The target is an NTF2 fold immunity protein from Pseudomonas, or possibly one domain of it. The site spans helices, strands and loops, with acidic, basic and aromatic side chains on offer. The binder is a 115-residue nanobody, numbered sequentially along its chain rather than by an antibody scheme.

Target sequence: MKTETSKQVLIDFLTRMHHWEDAFYHKQEELDENGEDDSETVKEYKKQLEAIFEEFTINDSKNSERIIDMGCTFPTTYNPNDKIIPVEINDNEAVYLVEQSTGFKSTFRFTLTKSKETWFILKKERLTHNTTWARSTI

Starting nanobody: EVQLVESGGGLVQAGESLRLSCAASGSLFGLKEMGWYRQPPGKQREGVAAILGDDDKLYAESVKGRFAISKANAKNTVYLQMNSLRPEDTAVYYCKVQLIGATYWGQGTQVTVSS

Here is the predicted structure of the unmutated complex.
Amino acid sequence: MKTETSKQVLIDFLTRMHHWEDAFYHKQEELDENGEDDSETVKEYKKQLEAIFEEFTINDSKNSERIIDMGCTFPTTYNPNDKIIPVEINDNEAVYLVEQSTGFKSTFRFTLTKSKETWFILKKERLTHNTTWARSTI
Amino acid sequence: EVQLVESGGGLVQAGESLRLSCAASGSLFGLKEMGWYRQPPGKQREGVAAILGDDDKLYAESVKGRFAISKANAKNTVYLQMNSLRPEDTAVYYCKVQLIGATYWGQGTQVTVSS
Repeated sequence: MKTETSKQVLIDFLTRMHHWEDAFYHKQEELDENGEDDSETVKEYKKQLEAIFEEFTINDSKNSERIIDMGCTFPTTYNPNDKIIPVEINDNEAVYLVEQSTGFKSTFRFTLTKSKETWFILKKERLTHNTTWARSTI
Repeated sequence: EVQLVESGGGLVQAGESLRLSCAASGSLFGLKEMGWYRQPPGKQREGVAAILGDDDKLYAESVKGRFAISKANAKNTVYLQMNSLRPEDTAVYYCKVQLIGATYWGQGTQVTVSS
């Protein structure tokens, strides 16, 4: 079993979410153009999102909100090429900033925690216009 | 179920202003976002401005200082004041309302800015 750094776990999460967001957005656009029902697609993509969250995030009701609403936008919320800036890294907690290069160009703050030698995302926050941090849906 | 009615678009000259309105019918319980997106000719839809559930506001970099988003809670209405309009602001503007478990889009309103 391969042990990854907290930064690599974050990069992998951003990459998986980027691809999931892009695929779901375009699939829904295709179905809408064809006048087709999206209920089966929603079920399929929900299972995929649940698997991503199981792999990368701490199981917490606050972190499951994205699975409930499943909202996607274009451009995607996450891009693996977005700038990642370490804030604090220690043996069991890591904090990174992620600067969106597209969309609203928000700054996110990710907190990761280590459990049984594996890094997981504990929470995501967004920098508000008042320069405070607010909890943000992962 | 929420229905959105957009209004206020039109044809204007560069440097002029427009105000878009989007009235939401139905319950906005669990509101996460009310905002405006646009689709320029031949391009993908992009975010313009949004008000989040904690009343924080977001703006695309290209519109900061020129556009202002606001809402009237008693009317379930979100507004986009667009000042100093440029030809590159030409697009179909869409209202978005996102609730926990649901996303709604308006029908779109055309904004055309001539030089």

Every structure here is a prediction, and every outcome is computed from those structures rather than measured.

The first step changes two residues in the nanobody's CDR3 loop, Gly101 to His and Ala102 to Lys. The glycine only grazes the target's Ile68 and Asp69, and the alanine has no lasting contact. Predicted affinity rises sharply, and this becomes the running best. His101 makes a backbone hydrogen bond with the target's Gln28, and Lys102 forms a salt bridge with its Asp32. The pose also shifts: the binder's Lys32 trades the target's Glu65 and Thr137 for Asp69, while framework Tyr37 meets the target's Phe104. The new polar contacts probably help, though neither substitution can take the credit alone.

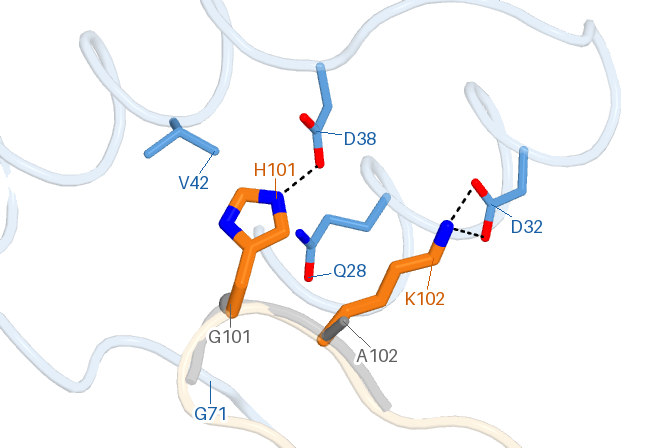
Gly101 to His and Ala102 to Lys near the target's Gln28 and Asp32, with the old binder laid onto the new pose, old side chains gray, new ones orange and target residues blue. Here and below, any dashes link polar atoms that lie close in one sampled model; the text goes by what most predictions agree on, which may be fewer bonds.

Next comes Lys96 to Arg, at a CDR3 residue that hydrogen-bonds to the target's Thr73. The variant ranks worse and is dropped. Arginine keeps that bond, but a backbone hydrogen bond between framework Gly47 and the target's Gly103 disappears. Perhaps the bulkier tip nudges the two proteins out of register.

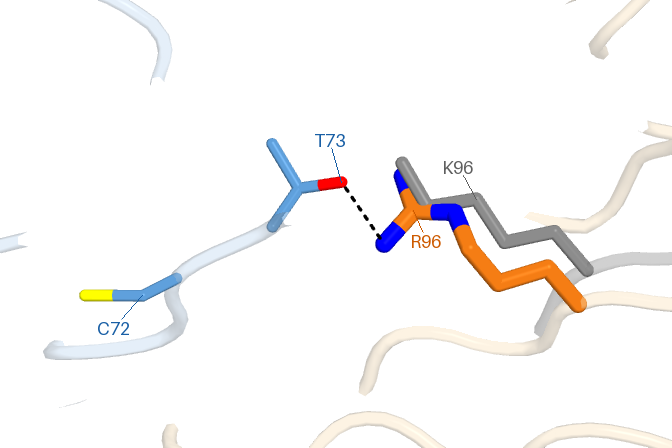
Lys96 to Arg, with the target's Cys72 and Thr73.

In CDR2, Asp56 lies against the target's Arg126 and Thr128 and forms a salt bridge with the arginine. Changing Asp56 to Tyr has a strongly negative predicted effect. The tyrosine keeps only Thr128, and the binder's Leu52 and Asp54 lose Arg126 as well. The aspartate's charge seems to hold this whole cluster together, a job that a neutral ring cannot do.

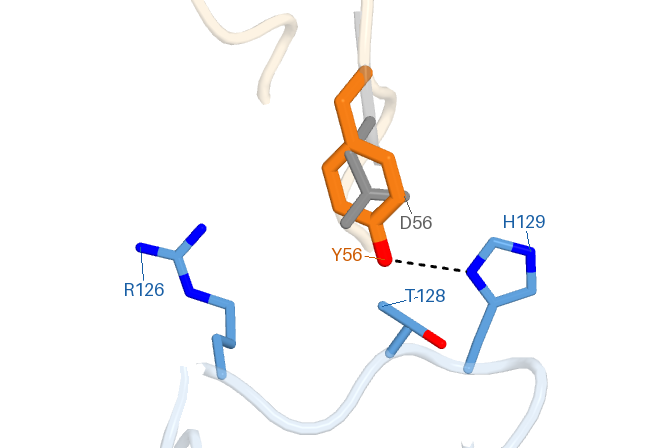
Asp56 to Tyr, with the target's Arg126, Thr128 and His129.

The following step pairs Ala50 to Gln in CDR2 with Ile100 to Leu in CDR3. The alanine touches the target's Phe104, while the isoleucine rests on Asp69 and makes backbone-to-backbone hydrogen bonds with Met70 and Gly71. Predicted affinity falls. Both new side chains retain their partners, and the binder's His101 even gains contacts, but the backbone bonds at position 100 are gone. Their loss may be the cost, although the glutamine could share the blame.

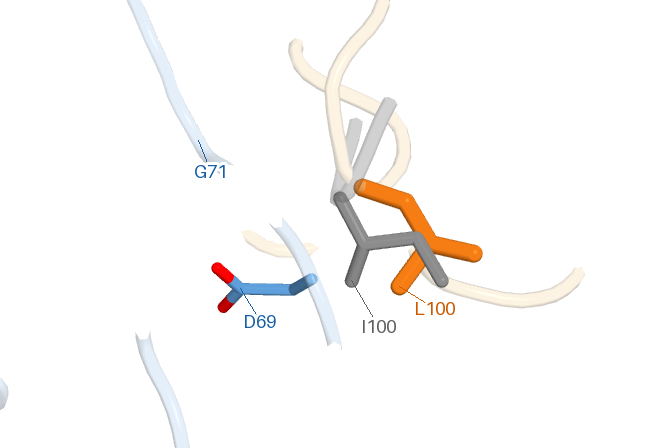
Ile100 to Leu, with the target's Asp69 and Gly71.

Lys32 to Leu alters a CDR1 residue that forms a salt bridge with the target's Asp69 and a hydrogen bond to the backbone of Gly71, while sitting near the like-charged Arg66. The design ranks far worse. Leucine only brushes Asp69, and the binder's His101 loses its bond to Gln28. A positive charge beside Asp69 appears to be worth more than any relief from Arg66.

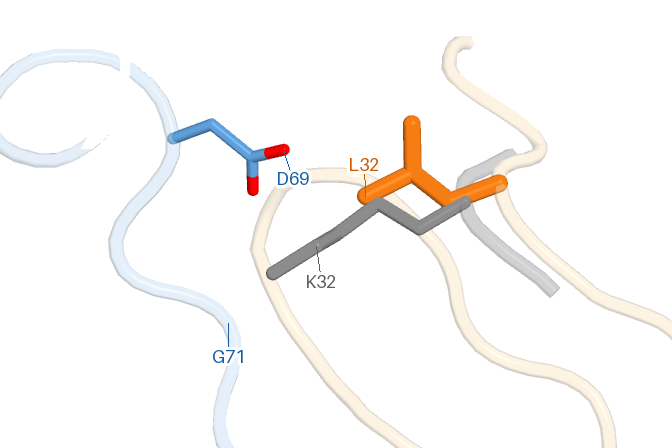
Lys32 to Leu, with the target's Asp69 and Gly71.

Back in CDR2, Leu58 to Ala trims a side chain that leans on the target's Phe104. The predicted effect is negative. Alanine still reaches the ring, but the binder's Asp56 no longer nestles against Arg126. The larger leucine probably covers the aromatic surface better and helps seat the loop.

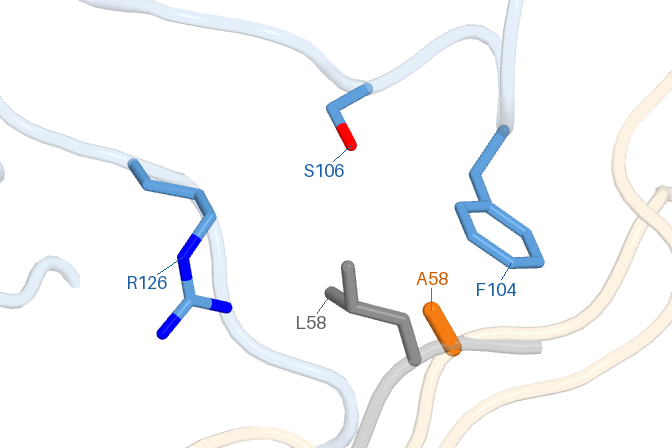
Leu58 to Ala, with the target's Phe104, Ser106 and Arg126.

Another step combines Leu58 to Trp with Gln98 to Phe. The leucine is again the one against the target's Phe104, and the CDR3 glutamine skims Gly71, Cys72 and Thr73. Predicted affinity drops steeply, and the complex can no longer be modelled reliably. Large rings may crowd the interface, but there are no trustworthy contacts to show which is responsible.

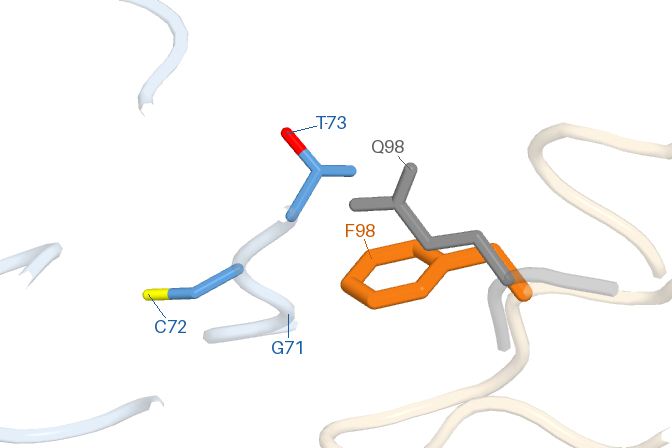
Gln98 to Phe, with the target's Gly71, Cys72 and Thr73.

Ala50 to Val and Ile100 to Thr arrive together, replacing the alanine beside the target's Phe104 and the isoleucine that meets Asp69, Met70 and Gly71. This pair ranks much worse. Val50 still touches Phe104, and Thr100 keeps Asp69 and Gly71 but loses the backbone bond to Met70. The binder's His101 also lets go of Gln28. As with leucine at position 100, looser backbone pairing is a plausible cause, though the change at 50 cannot be ruled out.

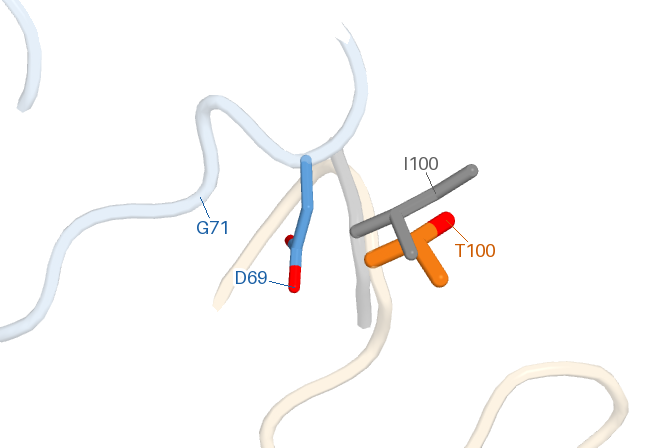
Ile100 to Thr, with the target's Asp69 and Gly71.

Lys57 to Ile changes a CDR2 residue that has only a glancing contact with the target's His129. Predicted affinity rises, and the substitution joins the running best. The isoleucine is just as marginal a contact, so the interface offers no clear explanation. Its branched side chain may steady the local backbone.

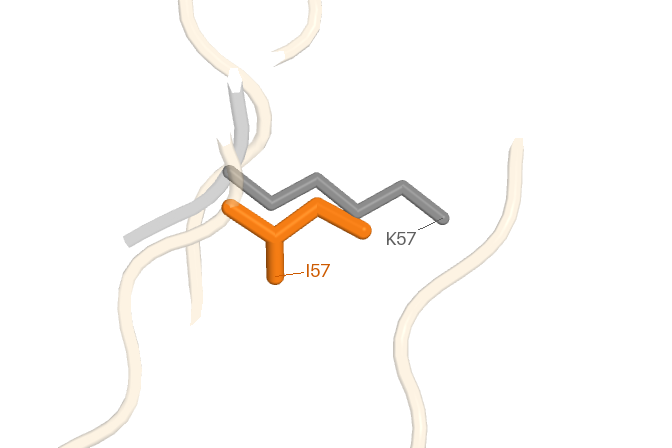
Lys57 to Ile, with no target residue close enough to be drawn.

Two positions along, Tyr59 to Gln replaces a ring at the fringe of the target's Phe104. The design ranks better and becomes the running best. Glutamine stays at that fringe, but the binder's Ile57 now settles against His129. The benefit may therefore be indirect, coming from how CDR2 sits on the target.

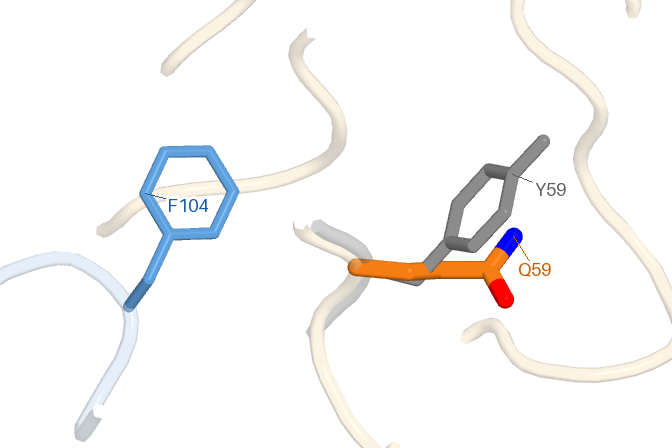
Tyr59 to Gln, with the target's Phe104.

The next step makes Ala50 to Phe and Ile57 to Ser. The alanine adjoins the target's Phe104, and the isoleucine now both touches His129 and makes a backbone hydrogen bond with it. The predicted effect is heavily negative, and the binder's placement becomes uncertain. Phenylalanine may be too big for position 50, or serine may give up useful packing; the pair cannot separate these possibilities.

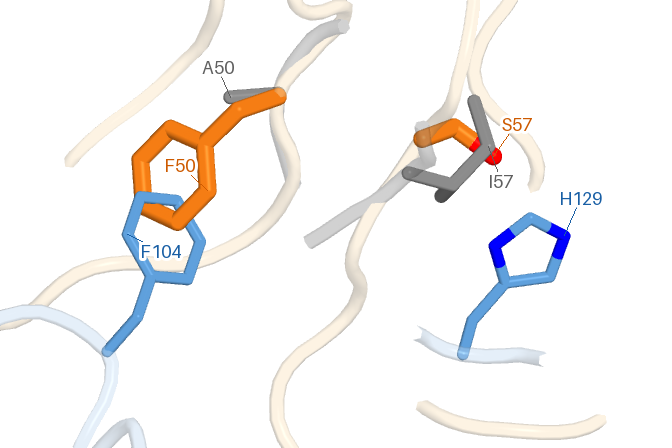
Ala50 to Phe and Ile57 to Ser near the target's Phe104 and His129, with the variant laid onto the earlier design's pose.

Leu58 to Ile is then tried with His101 to Glu, altering a contact with the target's Phe104 and the residue that makes a backbone bond with Gln28. The variant ranks worse. Ile58 holds on to Phe104, but Glu101 loses the bond, and the binder's Asp56 and Ile57 give up some of their hold on Arg126 and His129. The different branching could unsettle CDR2, or the added negative charge could be unwelcome near the target's acidic residues.

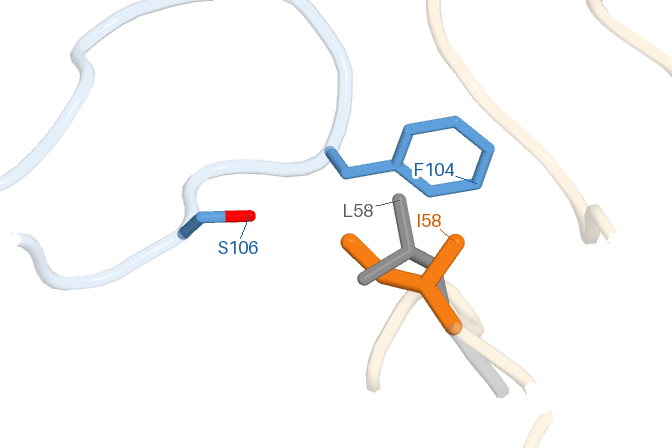
Leu58 to Ile, with the target's Phe104 and Ser106.

Asp54 to Trp and Thr103 to Phe act on separate loops. The CDR2 aspartate forms a salt bridge with the target's Arg126, while the CDR3 threonine sits against Tyr25 and hydrogen-bonds to the backbone of Cys72. Predicted affinity falls a long way, and no dependable binding arrangement emerges. Each substitution swaps a small polar partner for a bulky ring, so either could account for it.

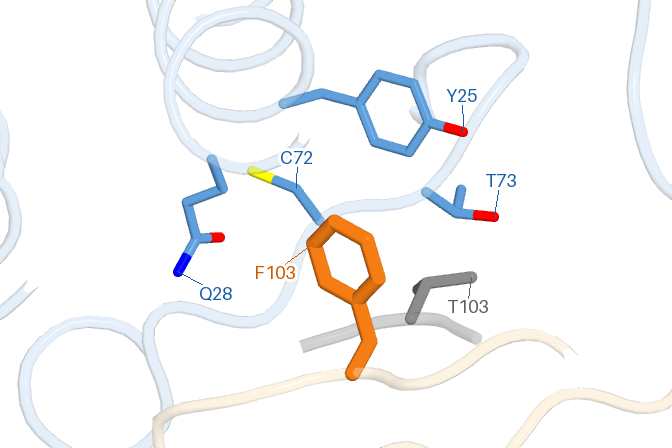
Thr103 to Phe, with the target's Tyr25, Gln28, Cys72 and Thr73.

Gln98 to Asp shortens and charges the residue that lightly touches the target's Gly71, Cys72 and Thr73. It ranks far worse. Aspartate finds no stable partner, and the backbone bond from framework Gly47 to the target's Gly103 is lost. An unpaired charge at the interface may be costly, and the glutamine evidently matters more than its faint contacts suggest.

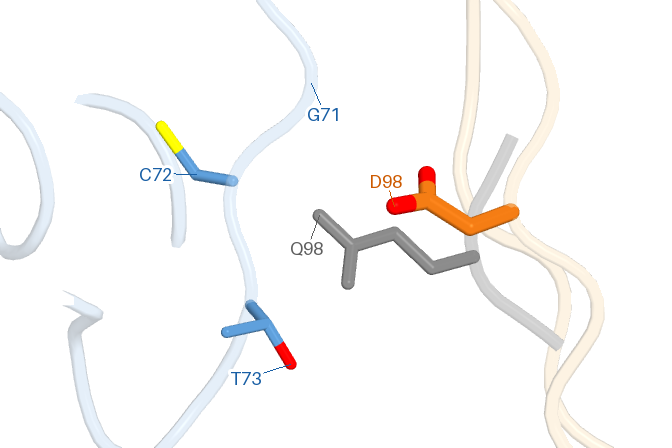
Gln98 to Asp, with the target's Gly71, Cys72 and Thr73.

Lys32 to Ser revisits CDR1, where in the running best the lysine only just reaches the target's Asp69 and Gly71. The predicted effect is large and negative. Serine makes no consistent contact, and the binder's Ile57 slips off His129. Like leucine, serine removes the positive charge, which suggests that attraction to Asp69 counts even without a steady salt bridge.

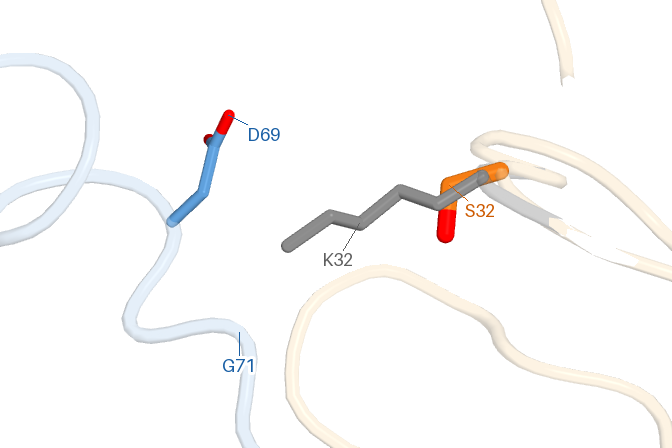
Lys32 to Ser, with the target's Asp69 and Gly71.

The overall best design carries Lys57 to Ile, Tyr59 to Gln, Gly101 to His and Ala102 to Lys. It ranks far better than the starting nanobody, and its interface is predicted with confidence.

Final nanobody: EVQLVESGGGLVQAGESLRLSCAASGSLFGLKEMGWYRQPPGKQREGVAAILGDDDILQAESVKGRFAISKANAKNTVYLQMNSLRPEDTAVYYCKVQLIHKTYWGQGTQVTVSS

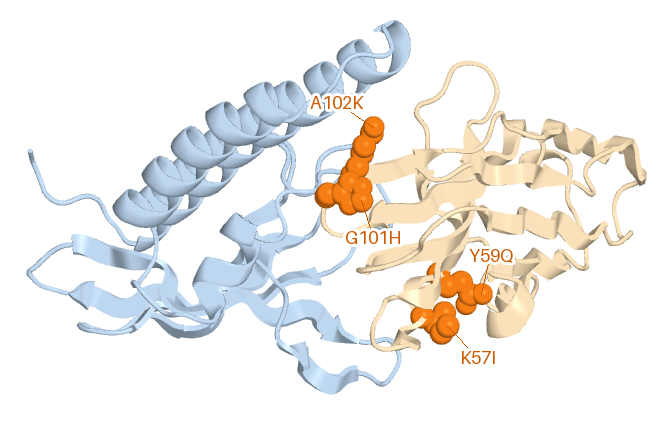
The whole final complex, with the target pale blue, the binder pale orange and the side chains that differ from the start shown as orange spheres.

The predictions favor a binder that matches this target's charges patch by patch. The target's Arg126 is best met by acidic side chains, here Asp54 and Asp56, while its Asp32 and Asp69 suit lysines at binder positions 102 and 32. Around the target's Phe104, the favored design places Tyr37, a small Ala50 and a medium-sized, hydrophobic Leu58. Nearby, isoleucine at 57 and glutamine at 59 are preferred, possibly for how they seat CDR2 against the target's His129.

In CDR3, the predictions favor keeping the hydrogen bonds from Ile100 to the target's Met70 and Gly71, from His101 to Gln28, from Thr103 to Cys72 and from Lys96 to Thr73. They argue against removing the charge at binder positions 32 or 56, shrinking Leu58, putting arginine at 96 or introducing an acid at 98. Extra aromatic bulk also looks risky: every variant that adds phenylalanine, tyrosine or tryptophan ranks far worse, although most carry more than one substitution.